# Reading a nanobody's interface with a cupin protein

Our starting design is a 120-residue nanobody that sits with its CDR2 and CDR3 loops against the strands and loops of its target, a cupin type-2 domain-containing protein from Gammaproteobacteria.

Target: MFNYTLYENLLEEIEIPRVGITSRPLYQGDKVRAVIFGFAENEEMTEHTASSPAIVQVLEGECIFTFDQEPRTMTPGSWAIMDAKMPHSIQATKPLKFLLHLLKDNQ

Starting design: QVQLVESGGGLVQAGGSLRLSCAASGFTYKNGSRAWFRRAPGKEREFVAYIRFSDDRAEYTDSVKGRFTISRDHAKNTVSLQMNSLRPEDTAVYYCAKPYWDDFKQQFYWGQGTRVTVSA

Here is the predicted structure of the unmutated complex.
Amino acid sequence: MFNYTLYENLLEEIEIPRVGITSRPLYQGDKVRAVIFGFAENEEMTEHTASSPAIVQVLEGECIFTFDQEPRTMTPGSWAIMDAKMPHSIQATKPLKFLLHLLKDNQ
Amino acid sequence: QVQLVESGGGLVQAGGSLRLSCAASGFTYKNGSRAWFRRAPGKEREFVAYIRFSDDRAEYTDSVKGRFTISRDHAKNTVSLQMNSLRPEDTAVYYCAKPYWDDFKQQFYWGQGTRVTVSA
């Protein structure tokens, strides 16, 4: 038995808030968790870690994504994968729609 | 351990002023933000003010704009809320909160709260 989940336009799945950071869960499976975020301009997801490797990408807007103290500008079309437990932070420099996939390891 | 300690609450007459303070200890990060929330009797905790440490930008809920000012002392890791033109509806327990992120999820450290009572 095969299943799928489809979002025809991810940009429609979240509205950027006037203030702060909001999120919407897109998918929760045993191997993958997907979340879309909306950042108001100049909002920051401060430095932290995640327990899983993460794929991060920008769908709309612009941010500075800091990978273990190395800041990088990310724009629509930017894509990265980072190791579990890597310290990171995200500061929106423009109103931002940001997509996250956490790659779960069922050991 | 992260600890947040509020001070400066008390009883004041309408039109008066109070200055709340939030001292933070027990963590290694100095970036991020600090917020004030309040809980009036019989109501849910609500957002009051926020200061972002990267650029010192402040945001306020509409009902306190122009009357309350959030600020920080960079040297002492303290955040203050100056409350002017107080009204009876500002009566609440005021909480200092430190937002943080873990696993791409927002979390909060909370203080114990300081009571503000505004009499008519």

Numbering runs sequentially along each chain, without an antibody scheme. Every complex here is modelled, and every binding outcome is a prediction rather than a measurement.

In CDR2, Tyr50 and Arg52 meet target Glu43, while Glu59 rests on target Val19. In CDR3, Trp101, Asp103 and Phe104 gather around the target's Met45 to Ser51 stretch, and Lys105 lies near target Arg33. Each variant mutates the baseline, meaning the best binder so far.

## 1. Tyr29 and Trp101

Tyr29 grazes target Glu47, and Trp101 lies against target Ile21, Met45, Thr46 and His48. How do glutamate in place of Tyr29 and leucine in place of Trp101 change affinity?

They probably lower it sharply, and no reliable pose emerges. Leucine may be too small to replace the broad indole ring, though the glutamate could share the blame.

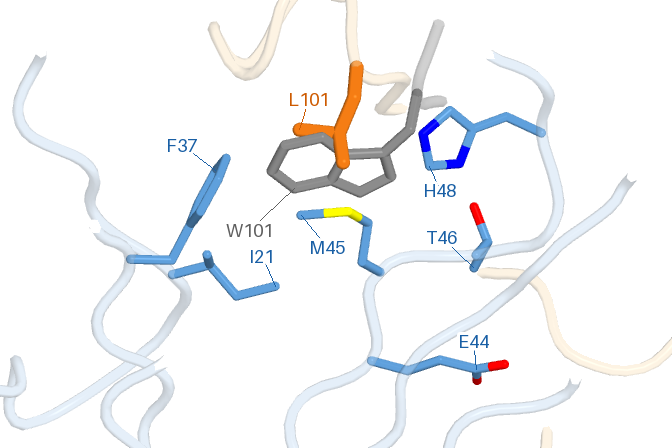
Leucine (orange) in place of Trp101 (gray), overlaid on the earlier pose, with target residues including Ile21, Met45 and His48 in blue. The close-ups each come from a single predicted structure, whose polar contacts are dashed; the discussion ignores those that don't recur across predictions.

## 2. Arg52 and Asp103

Arg52 touches target Asn42 and forms a salt bridge with target Glu43. Asp103 pairs backbone to backbone with target Thr49, rests on Ala50 and hydrogen-bonds to the Ser51 backbone. Is threonine in place of Arg52, with leucine in place of Asp103, beneficial, detrimental or neutral?

Severely detrimental, the prediction says. The binder cannot be placed with confidence, plausibly because two polar anchors disappear together.

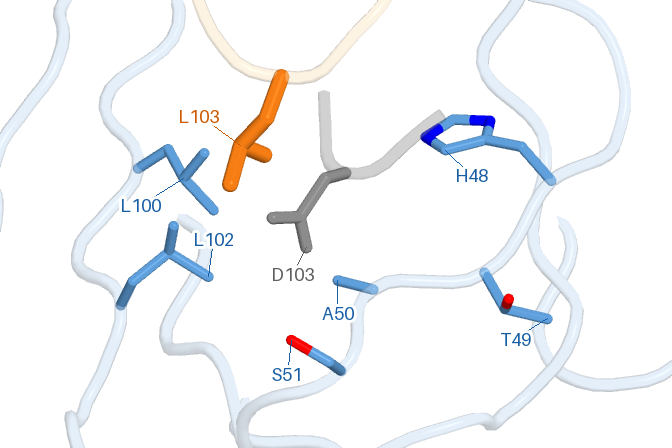
Leucine in place of Asp103, beside target Thr49, Ala50 and Ser51.

## 3. Ser54 and Trp101

Ser54 just reaches target Gln91, while Trp101 covers the patch around target Met45. Do lysine in place of Ser54 and threonine in place of Trp101 improve binding, or are they a liability?

They are a major predicted liability, leaving no dependable pose. Small, polar threonine likely cannot cover that patch, although its effect is not isolated.

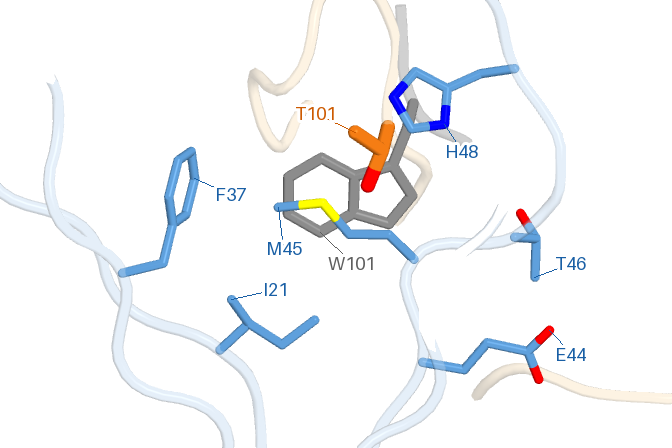
Threonine in place of Trp101, among target Ile21, Met45 and His48.

## 4. Phe104

Phe104 fills a pocket lined by target Met45, Ala50, Ala54, Met82, His88, Phe98, Leu100 and Leu102, and its backbone hydrogen-bonds to target His48. Does leucine in place of Phe104 enhance binding?

No, predicted binding falls steeply, and this mutation alone makes the pose uncertain. Being hydrophobic is apparently insufficient: the pocket seems to need the ring's size and flat shape.

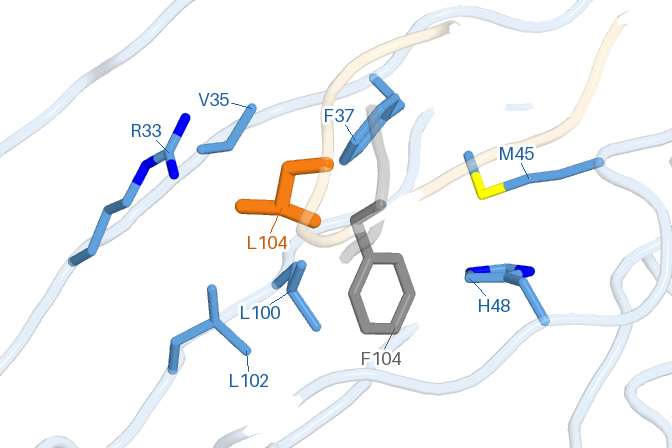
Leucine in place of Phe104, with target Phe37, Met45, Leu100 and Leu102.

## 5. Phe104

The baseline still holds phenylalanine in that largely nonpolar pocket. What does tyrosine in place of Phe104 do to affinity?

It probably lowers it, though less than leucine does. Tyrosine hydrogen-bonds to target His88 and gains contact with target Phe37, but loses target Ala54 and Met82. The hydroxyl may shift the ring, and one hydrogen bond may not repay the cost of burying it.

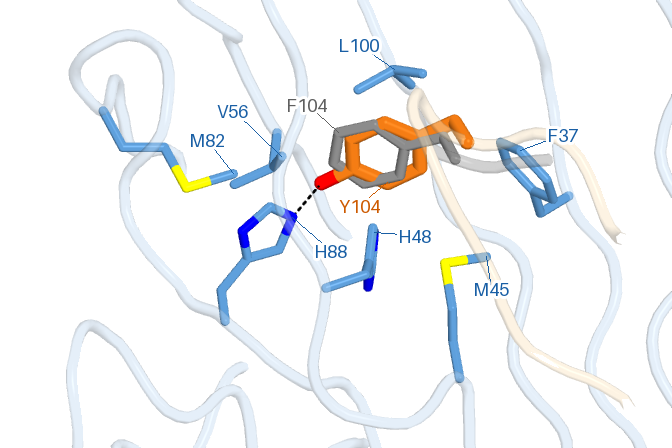
Tyrosine in place of Phe104, among target Phe37, Met82 and His88.

## 6. Arg57 and Lys105

Arg57 has no lasting target contact, and Lys105 sits close to target Arg33. Would you call alanine in place of Arg57, with glutamine in place of Lys105, beneficial, detrimental or neutral?

Beneficial, by prediction, and both mutations enter the baseline. Ala57 makes no regular contact and Gln105 only brushes target Arg33. Relief of repulsion between positive charges is a reasonable inference, though neither mutation can claim the gain alone.

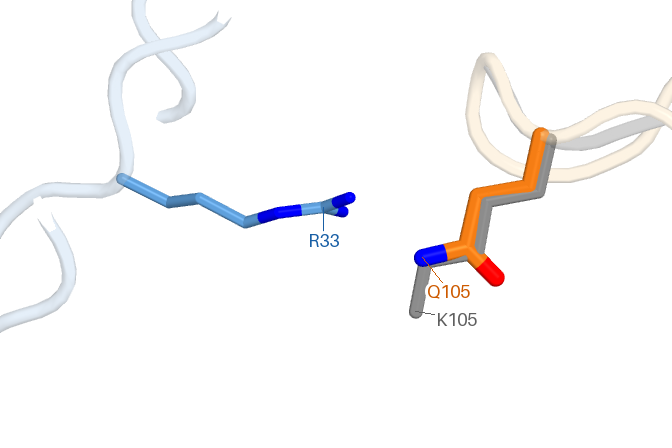
Glutamine in place of Lys105, near target Arg33.

## 7. Phe104

In the new baseline, Phe104 keeps the same pocket contacts. Does tyrosine in place of Phe104 improve binding here, or is it a liability?

It is again a predicted liability. The hydrogen bond to target His88 returns, as does the loss of target Ala54 and Met82. Even with binder Asp55 now bonding to target Asn42, the hydroxyl appears to cost more than it earns.

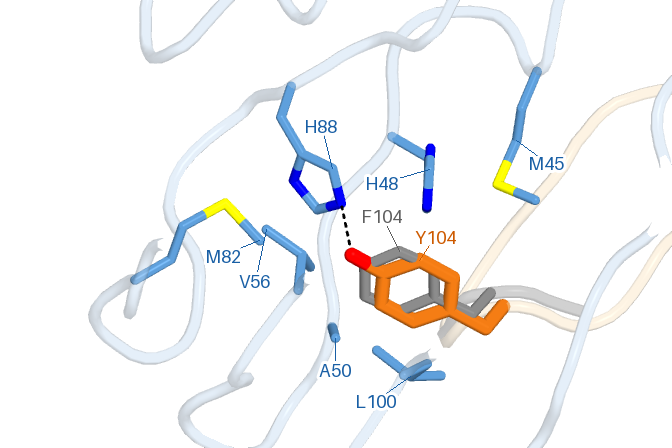
Tyrosine in place of Phe104, with target Ala50, Met82 and His88.

## 8. Glu59 and Asp103

Glu59 forms a salt bridge with target Arg18 and leans on target Val19, while Asp103 holds the target's Thr49 to Ser51 loop. Do methionine in place of Glu59 and isoleucine in place of Asp103 enhance binding?

No, modelled binding is far weaker, with no trustworthy pose. Neither nonpolar side chain can reproduce a carboxylate's interactions, so either loss could be responsible.

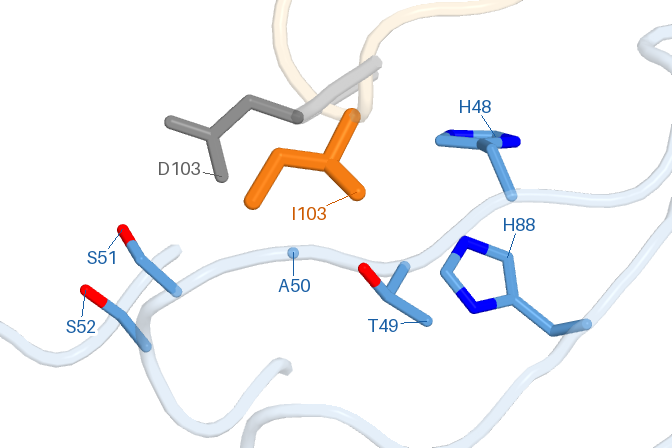
Isoleucine in place of Asp103, overlaid on the earlier pose beside target Thr49, Ala50 and Ser51.

## 9. Tyr50 and Tyr100

Tyr50 hydrogen-bonds to target Glu43, and Tyr100 skims target Thr46. How do phenylalanine in place of Tyr50 and methionine in place of Tyr100 change affinity?

They probably lower it. Phe50 hardly meets target Glu43 and Met100 has no stable partner, although binder Trp101 regains packing against target Thr46. Losing the Tyr50 hydroxyl, and with it the hydrogen bond, likely contributes.

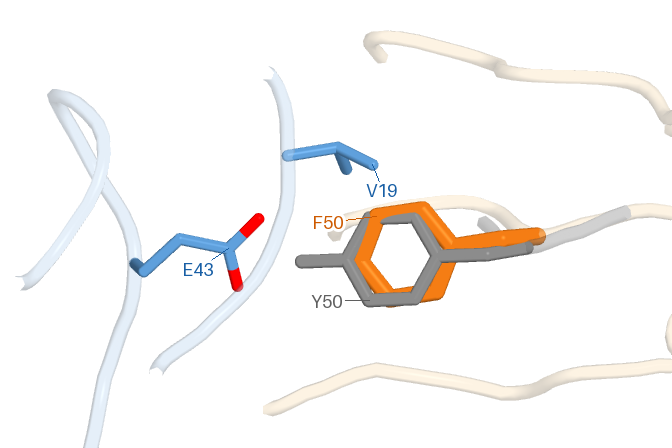
Phenylalanine in place of Tyr50, beside target Val19 and Glu43.

## 10. Asn31

Asn31 lightly touches target Glu44. Is tyrosine in place of Asn31 beneficial, detrimental or neutral?

It is predicted to be detrimental. The larger side chain makes the same glancing contact, so the contacts do not explain the decline.

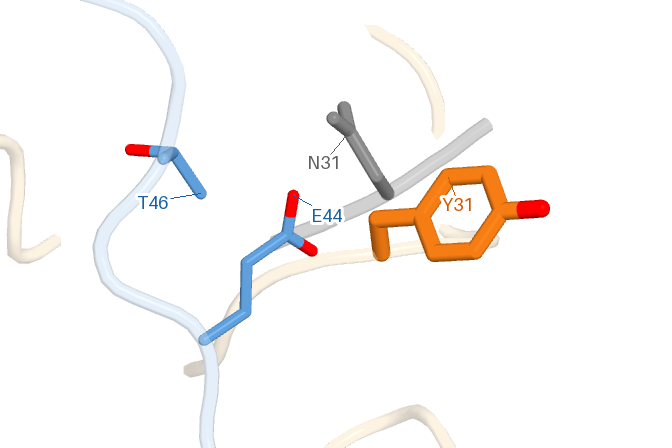
Tyrosine in place of Asn31, near target Glu44 and Thr46.

## 11. Gln105

Gln105 brushes target Arg33. Does glutamate in place of Gln105 improve binding, or is it a liability?

Neither: computed binding is about the same, and glutamine stays. Glu105 does form a salt bridge with target Arg33, but stripping water from the two charges may cancel the benefit.

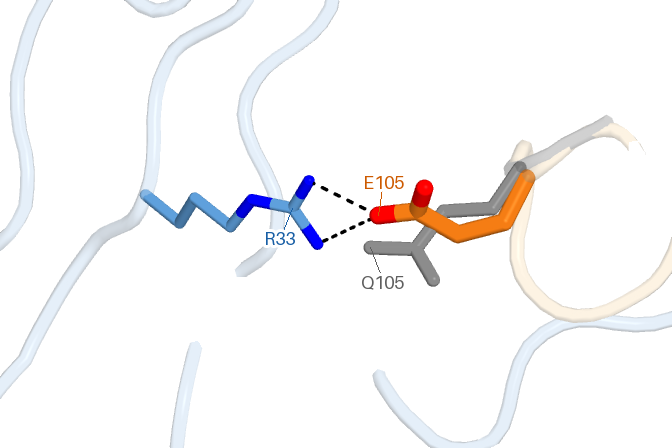
Glutamate in place of Gln105, beside target Arg33.

## 12. Gly32 and Asp102

Gly32 grazes target Glu44 and Thr46, as Asp102 does target His48 and Thr49. Do proline in place of Gly32 and glutamate in place of Asp102 enhance binding?

No, they are expected to reduce it. Pro32 loses those light contacts, Glu102 keeps its own, and binder Asn31 settles against target Thr46. Proline may restrict a backbone shape that glycine allows, though the longer acid could also matter.

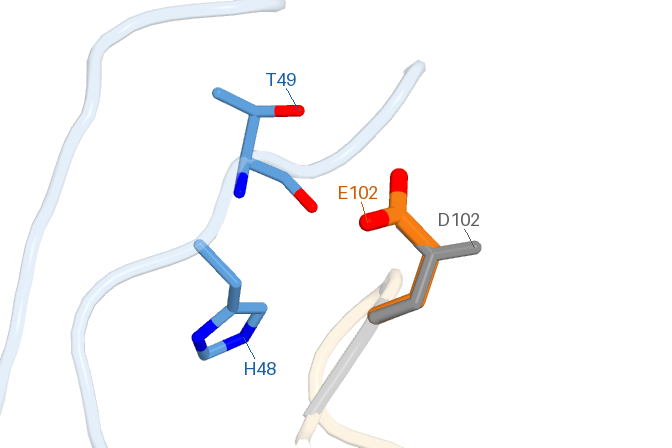
Glutamate in place of Asp102, near target His48 and Thr49.

## 13. Asp56 and Phe108

Neither residue keeps a contact with the target. How do glycine in place of Asp56 and tyrosine in place of Phe108 change affinity?

They probably raise it, and both join the baseline. The new residues also stay off the target, but binder Tyr29 now packs and hydrogen-bonds with target Glu44, and binder Tyr50 meets target Gly20. Binder Lys65 no longer crowds the like-charged target Arg18, while binder Glu59 loses its packing against target Val19. The gain may come from a small adjustment in how the nanobody sits.

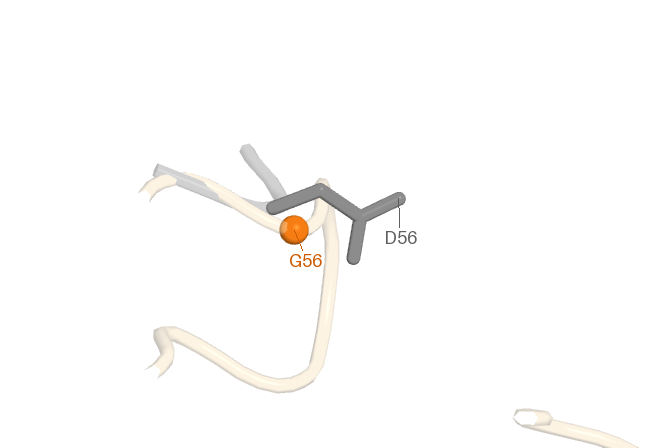
Glycine in place of Asp56, with the old binder overlaid on the new pose and no target residue close enough to draw.

## 14. Ala57 and Trp101

Ala57 now just reaches target Val19, and Trp101 lies against target Ile21, Met45 and His48. Is phenylalanine in place of Ala57, with aspartate in place of Trp101, beneficial, detrimental or neutral?

Strongly detrimental in the prediction, with no convincing pose. A short, charged side chain presumably suits this greasy patch poorly. All three Trp101 replacements fare badly, which implicates the ring, although each comes with another mutation.

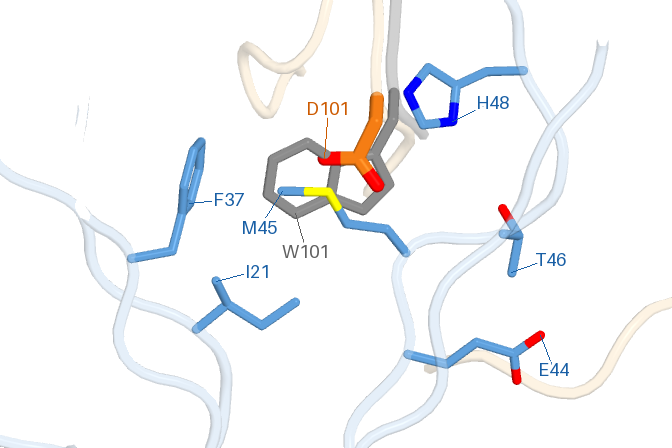
Aspartate in place of Trp101, among target Ile21, Met45 and His48.

## 15. Gln105 and Gln106

Gln105 skims target Arg33, and Gln106 has no consistent target partner. Do glycine in place of Gln105 and proline in place of Gln106 improve binding, or are they a liability?

They are a severe predicted liability, and the pose becomes unreliable. Glycine loosens a backbone and proline constrains it, so together they may distort the loop presenting binder Phe104.

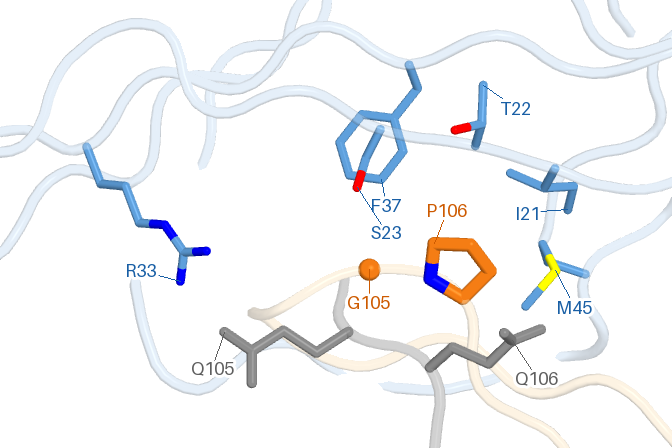
Glycine in place of Gln105 and proline in place of Gln106, with target Ile21, Arg33 and Phe37.

## 16. Pro99

Pro99 lies early in CDR3, without a lasting target contact. Does isoleucine in place of Pro99 enhance binding?

Yes, predicted binding improves, and Ile99 enters the baseline. It makes no steady contact either, so the interface offers no direct explanation. Perhaps it frees the backbone or supports the loop from within.

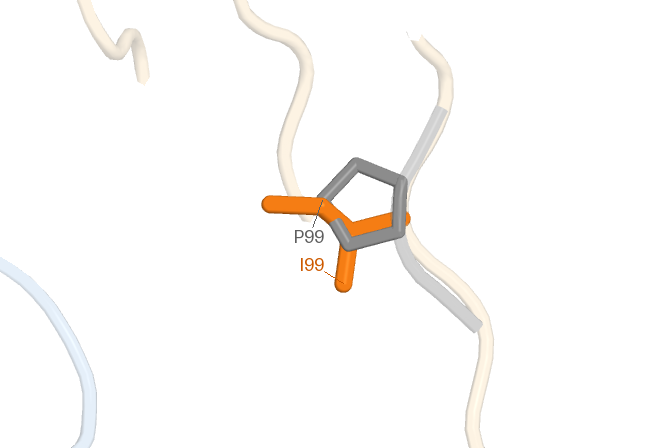
Isoleucine in place of Pro99, with no target residue near enough to show.

## 17. Ala58 and Tyr100

Ala58 hydrogen-bonds through its backbone to target Arg18, and Tyr100 grazes target Thr46. What happens to affinity with glutamine in place of Ala58 and serine in place of Tyr100?

It probably drops a long way. Both contacts survive and binder Asp55 gains a hydrogen bond to target Asn42, but binder Tyr50 loses its packing against target Gly20 and Glu43. Tyr100 may brace the binding loops, which would also fit variant 9, but neither variant isolates it.

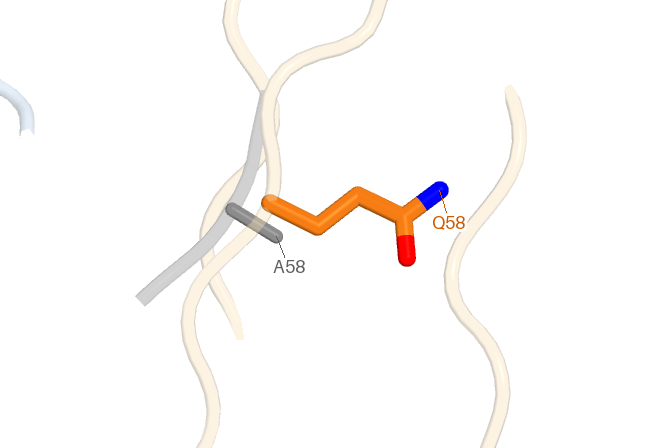
Glutamine in place of Ala58, with no target residue close enough to draw.

## 18. Asn31 and Phe104

Asn31 brushes target Glu44 and Thr46, while Phe104 occupies its pocket. Is lysine in place of Asn31, with glycine in place of Phe104, beneficial, detrimental or neutral?

Highly detrimental, as modelled. Lys31 rests against target Glu44, and binder Asp103 and Gln105 engage target Arg33, but Gly104 merely skims target Arg33, Val35, Phe37 and Leu100. Binder Tyr29 lets go of target Glu44, and Asp103 loses its backbone pairing with target Thr49. Given variant 4, the emptied pocket is the likeliest cause.

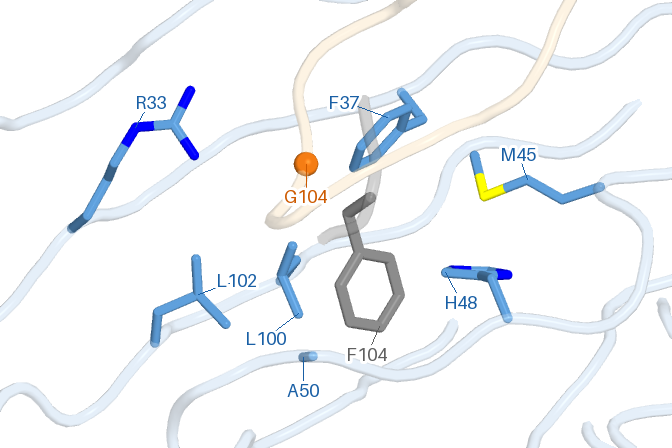
Glycine in place of Phe104, with target Arg33, Phe37, Met45 and Leu100.

## What this target wants

The best design is variant 16, predicted to bind far better than the start, with a confidently modelled interface. It carries glycine in place of Asp56, alanine in place of Arg57, isoleucine in place of Pro99, glutamine in place of Lys105 and tyrosine in place of Phe108.

Final design: QVQLVESGGGLVQAGGSLRLSCAASGFTYKNGSRAWFRRAPGKEREFVAYIRFSDGAAEYTDSVKGRFTISRDHAKNTVSLQMNSLRPEDTAVYYCAKIYWDDFQQQYYWGQGTRVTVSA

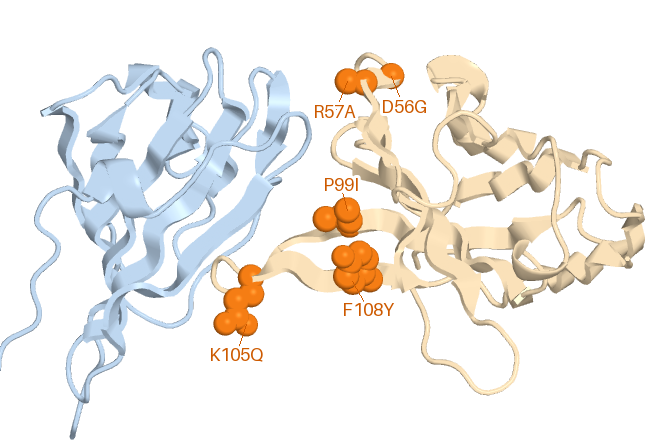
The final complex, with the target pale blue, the binder pale orange and the side chains that differ from the start as orange spheres.

The predictions favor an aromatic core in CDR3: phenylalanine at 104 for the hydrophobic pocket, and tryptophan at 101 across target Ile21, Met45 and His48. Beside them, they favor aspartate at 103 to hold the target's Thr49 to Ser51 loop.

Around that core, they favor polar partners: Tyr50 and Arg52 for target Glu43, Tyr29 for target Glu44, and Glu59 and the Ala58 backbone for target Arg18. Of these anchors, only Phe104 is tested alone, so its case is the firmest.

The predicted gains come from positions with little or no target contact, and include removing positive charge near target Arg33. The models argue against shrinking either core ring, adding a hydroxyl at 104, or making the polar anchors nonpolar. They also disfavor tyrosine at 31 and, less certainly, losing Tyr100 or introducing proline at 32 or a glycine and proline pair at 105 and 106.